Point mutations in a minibinder against a bacterial DUF35 protein

The target was a bacterial DUF35 domain-containing protein: MSDQLDFPVPKDPDEHTYKGFFDGLQKKILRARQCCSCGQWQWPPHRFCSQCQSTEFDWHDIPHRGIVYSYTVMHRAFRDYFADKLPYGVVIVEAGPVHISGRFIGNPASLACGMPVGIAWDDLATKGASPAWQAV

The starting design was a 72-residue minibinder: SKNYTLKELKQILFELVIYVFVMGPFEYYMEAIRKLVKEYGLYKLYLKIVEEIREFMKKNPRKPILFEDYNL

Predicted starting complex, target first:
Amino acid sequence: MSDQLDFPVPKDPDEHTYKGFFDGLQKKILRARQCCSCGQWQWPPHRFCSQCQSTEFDWHDIPHRGIVYSYTVMHRAFRDYFADKLPYGVVIVEAGPVHISGRFIGNPASLACGMPVGIAWDDLATKGASPAWQAV
Amino acid sequence: SKNYTLKELKQILFELVIYVFVMGPFEYYMEAIRKLVKEYGLYKLYLKIVEEIREFMKKNPRKPILFEDYNL
């Protein structure tokens, strides 16, 4: 039995707020949304714009390449998918107008801020709530 | 179930907060995870961790988010 803290496995994300993102992932298109009222880019999706409190957003295609802005290394699996992949990296990627996060595909010891990365399309990326990124 | 040291609980909560905020798209996990934090009586520690991560990221652009860099 695992020695980790027993947290419930998360259920599917809020499909309404994330719909444009998930639809994009199924088509291998990375999408993020921009407030219709003030133009603020948003990641992750939330119901309200943090700048102007509008609830109206448009979804836009964003680049599939970017630069690692920041990262962390996870030593705990909060989803079963990660139980045999510890440790793994999580990156925040500067991809065009947004800082978008996701898992790193590769050895987390190779991570550095400023390194170039591109999106990786695996099963979790198309069905999960976040993209995957790999060195390019 | 397992008894965790305070340091182990801090590290687990730190990584849980990172998972929720940085993995980002799982907004509904916030409610489930808050219930678990409340169940274990760790609400003040959770809030401190959230505040420390937010302040560190604000002050330290383009730096990694690593548990050892925080005074927790």

The site comprised target strands bearing Tyr69 to Met74, Val90, Ile92 and Ser101, and the adjoining loop from His75 to Arg79. The binder's first helix lay across this surface, while its loop from Pro61 to Ile65 ran beside the target's Tyr71 strand. All structures and outcomes were computed, and none was measured in a lab. Each mutant was made from and compared with the current lead, initially the starting design.

1. The proline 64 to methionine mutant was predicted to bind more weakly than the current lead. Either residue at this loop position rested on the target's Tyr71, but with methionine the binder shifted and its Val22 left the target's Ile92. Proline's ring restricts the backbone and may have held the loop in a useful shape, so it stayed.

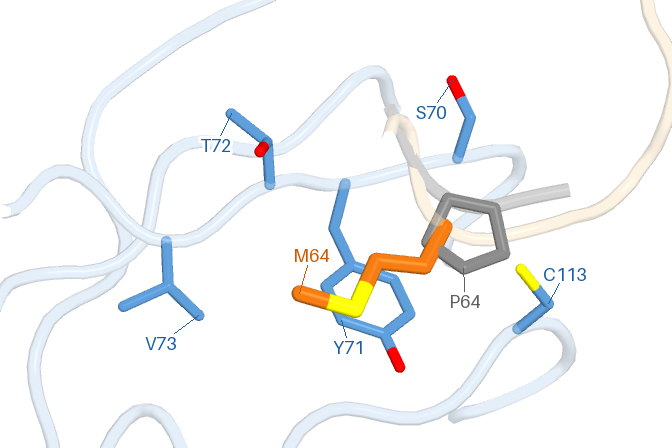
Proline 64 to methionine, with the old side chain in gray, the new in orange, and target residues including Tyr71 and Cys113 in blue. Each close-up shows one of several predicted models, with close polar atoms joined by dashes; the text goes by what most predictions agree on, which may be fewer bonds.

2. For modelled binding, lysine 63 to leucine was very harmful. The lysine's backbone had hydrogen-bonded to the target's Ser70, whereas the mutant could not be placed reliably on the target. Leucine has the same backbone groups, so that bond alone did not explain the loss.

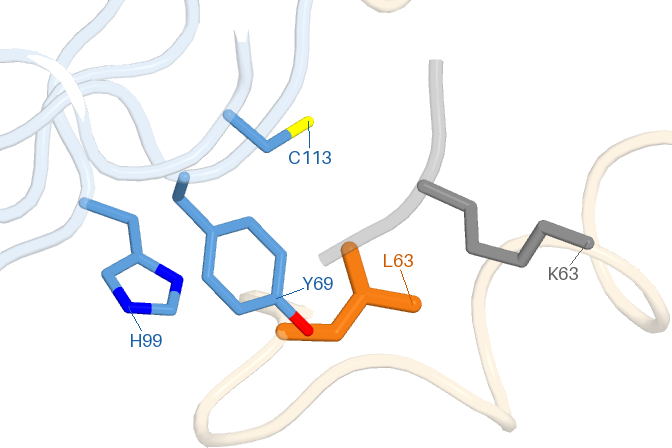
Lysine 63 to leucine, overlaid on the earlier pose, near target Tyr69, His99 and Cys113.

3. Following phenylalanine 26 to serine, the complex showed improved predicted binding. Phenylalanine, in the loop after the first helix, had leaned on the target's Ala129; serine only grazed the target's Arg79. The binder resettled, its Tyr28 moving from target Pro10 to Phe78 and Arg79, and its Tyr19 from target Phe78 to Val90. Removing the bulky ring probably allowed this arrangement. The mutant became the current lead.

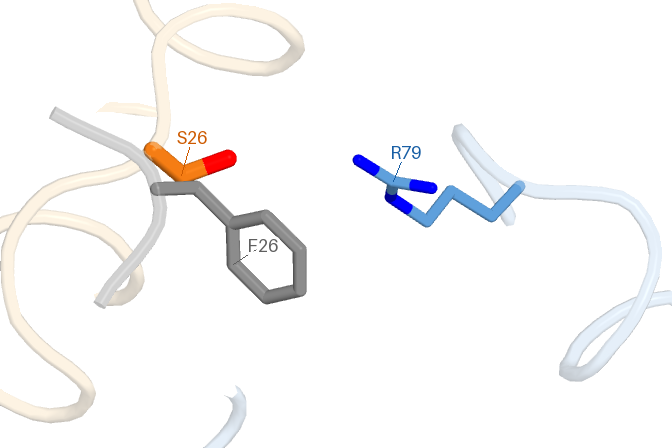
Phenylalanine 26 to serine beside target Arg79, with the old binder overlaid on the new pose.

4. Predicted affinity for the glutamine 11 to lysine mutant went down sharply. Glutamine, in the first helix, had brushed the target's His75 and Arg76. Lysine made no lasting contact, and binder Asn60 also lost hold of target Tyr69. A positive charge near Arg76 may have been repelled, though the contacts did not establish this.

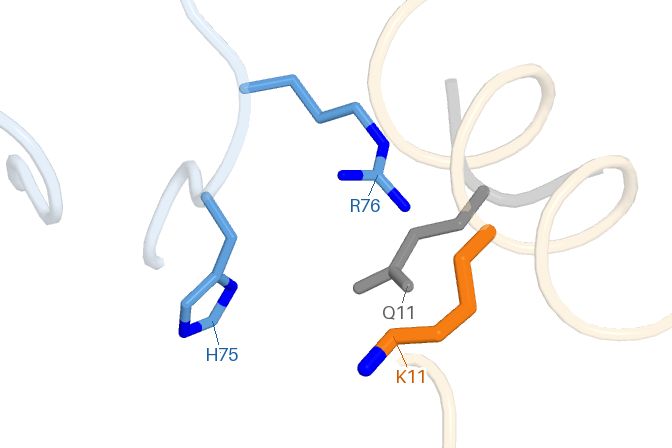
Glutamine 11 to lysine, with target His75 and Arg76.

5. The computed effect of arginine 62 to glycine was a reduction in binding. This loop arginine had lain against the target's Tyr69 and formed a salt bridge with its Glu94. Glycine offered only a backbone hydrogen bond to Tyr69. Losing the side chain likely uncovered the aromatic ring and loosened the loop.

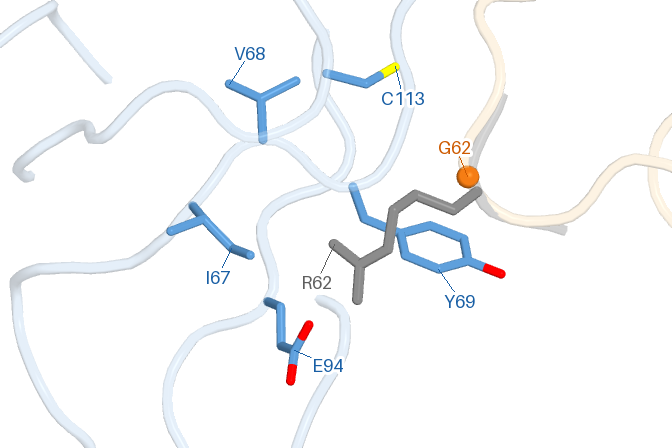
Arginine 62 to glycine, with target residues including Tyr69 and Glu94.

6. Tyrosine 29 to aspartate read as a probable loss in predicted affinity. Tyrosine, in the second helix, had pressed against the target's Phe78 and Arg79. Aspartate formed a salt bridge with Arg79, but the binder moved, separating its Ile12 from target Phe78 and its Tyr19 from target Val90. Charge pairing apparently could not replace the ring's broad surface.

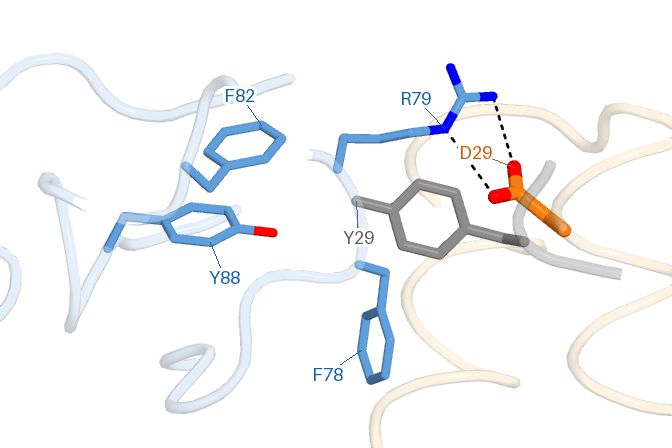
Tyrosine 29 to aspartate, with target Phe78, Arg79, Phe82 and Tyr88.

7. The valine 22 to isoleucine mutant was expected to bind more strongly than the current lead. Valine, late in the first helix, had touched the target's Val90 and Ile92 and made a backbone hydrogen bond to its Ser101. Isoleucine kept these and reached target Thr72, while a shift brought binder Leu66 against the same strand. The extra carbon plausibly filled spare room on this largely nonpolar patch. The mutation was carried forward.

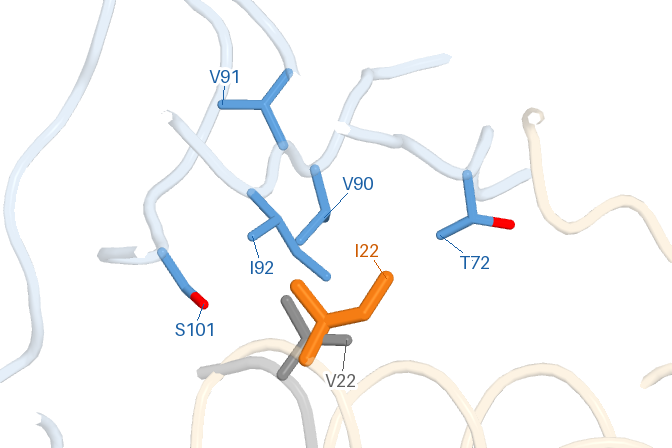
Valine 22 to isoleucine among target Thr72, Val90, Ile92 and Ser101.

8. Lysine 63 to valine was severely harmful to predicted binding. The loop's backbone bond to target Ser70 could no longer be assessed, because no dependable bound arrangement emerged. Two branched, nonpolar replacements had now fared alike, suggesting that lysine's charge or flexibility mattered in a way its contacts did not reveal.

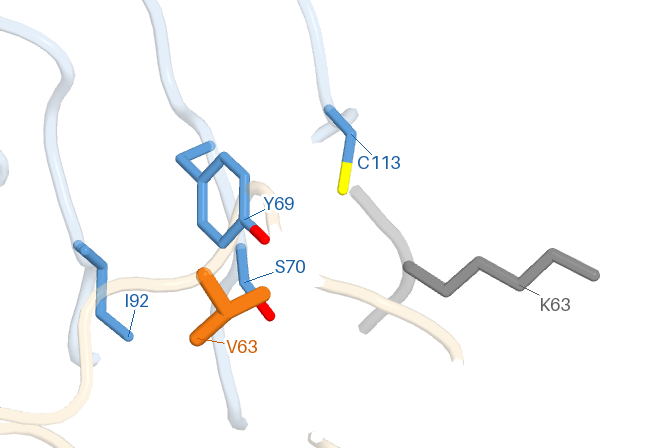
Lysine 63 to valine, overlaid on the earlier pose, near target Tyr69, Ser70 and Ile92.

9. Following arginine 34 to lysine, modelled binding was essentially unchanged. Arginine, in the second helix, had no regular partner on the target, while lysine touched the target's Phe7. The swap preserved the positive charge, and the added contact seemed to count for little. The current lead kept arginine.

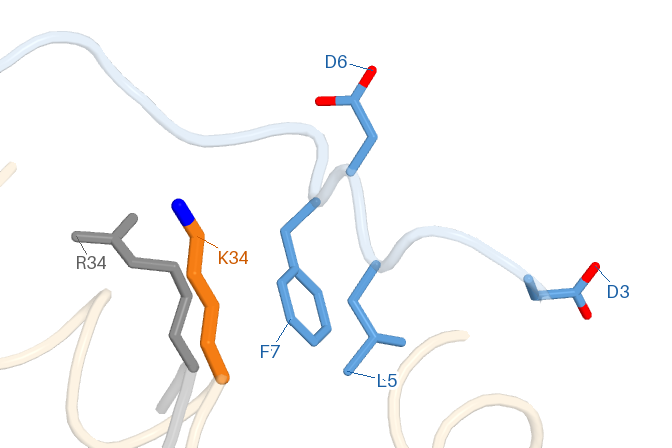
Arginine 34 to lysine, with target Asp3, Leu5, Asp6 and Phe7.

10. Predicted affinity for the leucine 16 to threonine mutant fell steeply. Both residues met the target's Phe78 from the first helix, but the binder shifted, its Tyr29 leaving target Arg79 and its Leu66 leaving target Thr72 and Val73. Threonine is shorter, more polar and less suited to helices, so it probably supported the aromatic ring less well.

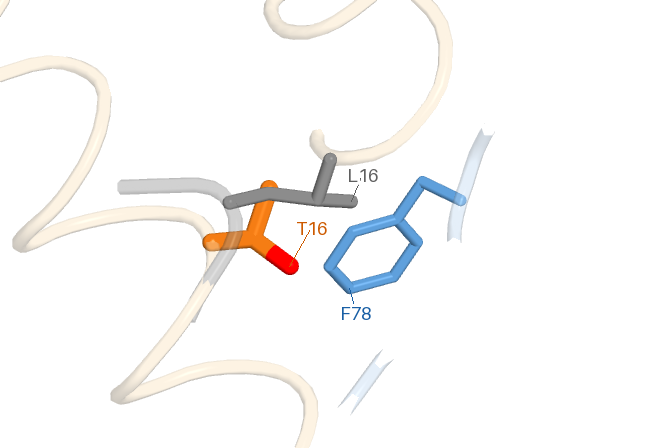
Leucine 16 to threonine beside target Phe78.

11. The effect of isoleucine 65 to asparagine was a large reduction in computed binding. Isoleucine's backbone had paired with that of target Tyr71 and hydrogen-bonded to target Thr72; the mutant's placement was uncertain. Isoleucine favors an extended backbone more than asparagine does, and may have kept this loop aligned with the target's strand.

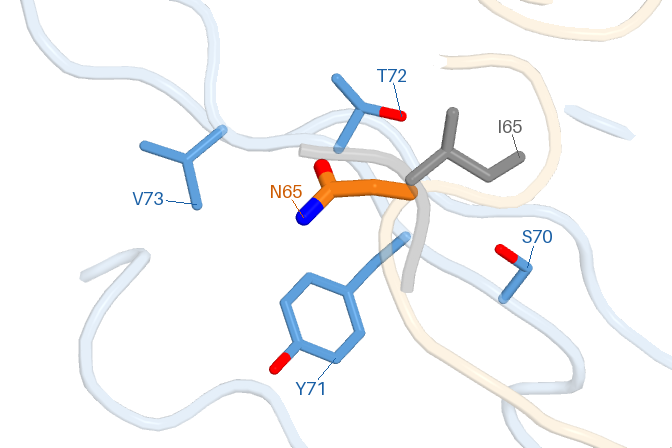
Isoleucine 65 to asparagine along target Ser70, Tyr71, Thr72 and Val73.

12. Proline 25 to glycine looked like a loss in predicted affinity. Proline, just after the first helix, had skimmed the target's Val9 and Lys11, and glycine made similarly faint contact with its Pro10 and Lys11 as the binder moved. With so little direct contact at stake, added loop flexibility was the likelier cause.

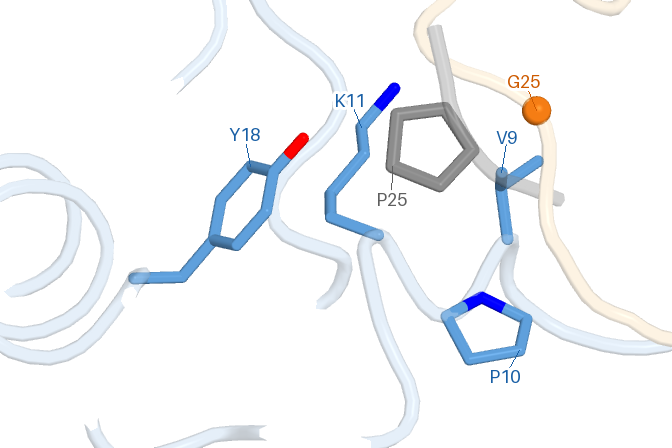
Proline 25 to glycine, with target Val9, Pro10, Lys11 and Tyr18.

13. The tyrosine 43 to glutamine mutant was predicted to bind on par with the current lead. Neither residue engaged the target steadily from this position in the third helix, which presumably made the ring dispensable for binding. The mutation was not kept.

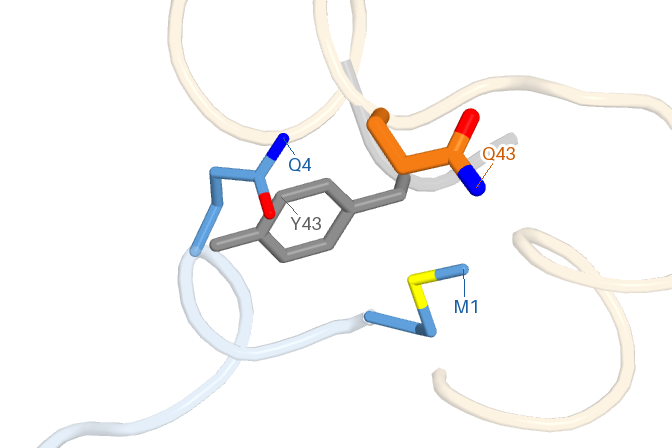
Tyrosine 43 to glutamine, with target Met1 and Gln4.

14. For modelled binding, arginine 54 to tyrosine was inconsequential. This position, also in the third helix, had no persistent target contact before or after. Although the binder shifted, exchanging a charge for a ring brought no clear advantage, and arginine stayed.

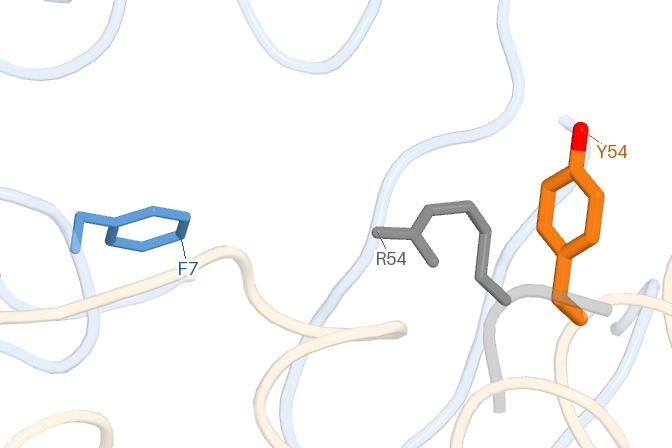
Arginine 54 to tyrosine, with target Phe7.

15. Following arginine 34 to tryptophan, the complex showed about the same predicted binding. Like arginine, the large ring found no stable partner on the target. Together with the lysine mutant, this suggested a tolerant position outside the main interface. The current lead was retained.

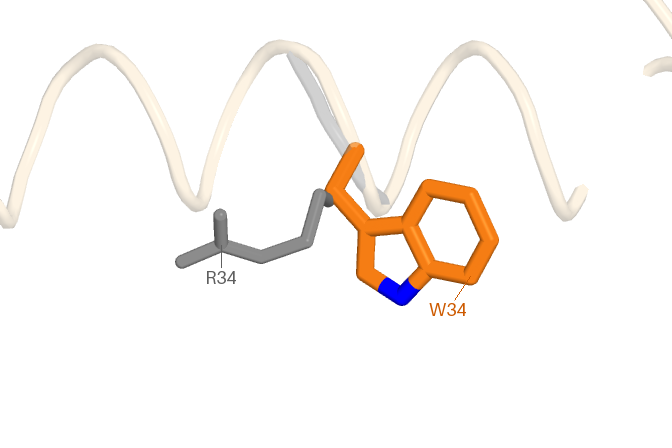
Arginine 34 to tryptophan, with the old binder overlaid on the new pose and no target residue near enough to draw.

16. Predicted affinity for the proline 25 to phenylalanine mutant dropped greatly. Where proline had hardly met the target, phenylalanine lay against its Tyr18 and Pro44. The first helix, however, lost contacts from Ile12, Tyr19 and Ile22 to target Phe78, Val90 and Thr72, respectively. As with glycine, the loop probably missed proline's constraint, and the ring may also have drawn the binder out of position.

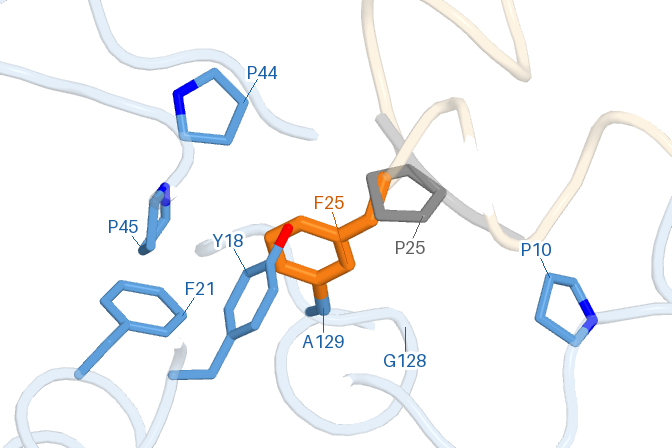
Proline 25 to phenylalanine, with target residues including Tyr18, Phe21 and Pro44.

17. The computed effect of isoleucine 18 to alanine was an improvement in binding. Both residues touched the target's Thr72 from the first helix, but with alanine, binder Ile22 also reached target Ser70, Tyr71 and Val91. Binder Glu15 and Leu66 gave up contacts with target Phe78 and Thr72, respectively. The small, helix-favoring residue probably let Ile22, one turn along, settle closer. This mutant became the current lead.

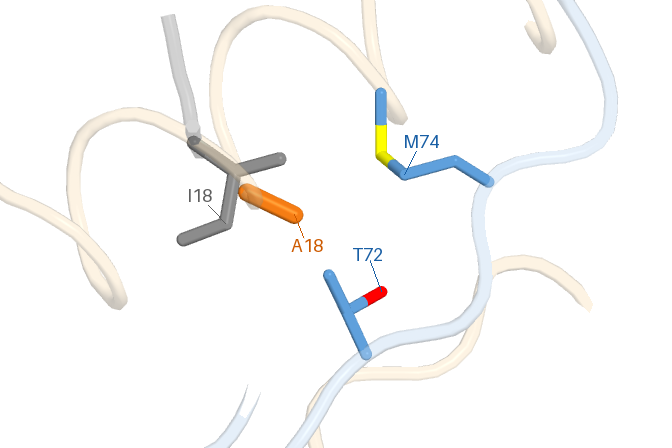
Isoleucine 18 to alanine, with target Thr72 and Met74.

18. Arginine 62 to histidine probably made no real difference to predicted affinity. Histidine still rested on the target's Tyr69 but lacked the salt bridge to its Glu94. Set beside the glycine mutant, this implied that a side chain covering Tyr69 mattered more than the charge pair. Arginine was retained.

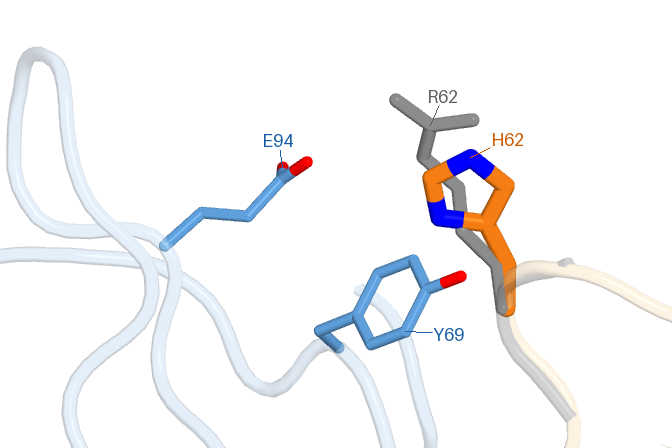
Arginine 62 to histidine, with target Tyr69 and Glu94.

The best design overall combined phenylalanine 26 to serine, valine 22 to isoleucine and isoleucine 18 to alanine. It ranked far above the start in predicted binding, with a confidently modelled interface.

Its sequence was: SKNYTLKELKQILFELVAYVFIMGPSEYYMEAIRKLVKEYGLYKLYLKIVEEIREFMKKNPRKPILFEDYNL

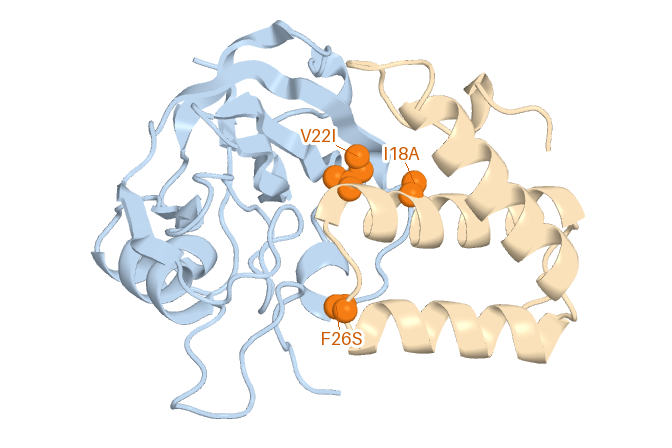
The final complex, with the target in pale blue, the binder in pale orange and side chains that differ from the start as orange spheres.

Against this target, the predictions favored a first helix fitted closely to the strands, with small Ala18 over target Thr72 and larger, nonpolar Ile22 against target Val90 and Ile92. Around the target's Phe78 and Arg79, they favored hydrophobic Leu16 and aromatic Tyr29 over shorter polar residues. Binder Ile12, Glu15, Tyr19, Met23 and Tyr28 also lined the interface, but their preferences went untested.

In the binder's loops, the predictions favored rigid Pro25 followed by small Ser26, and Lys63, Pro64 and Ile65 along the target's Tyr71 strand, with arginine or histidine at 62 covering target Tyr69. Binder positions 34, 43 and 54 tolerated the changes tried. The predictions argued against lysine at 11, bulk at 18 or 26, glycine at 25 or 62, phenylalanine at 25, and branched nonpolar residues at 63. They also warned against assuming that a residue bonded only through its backbone was safe to replace.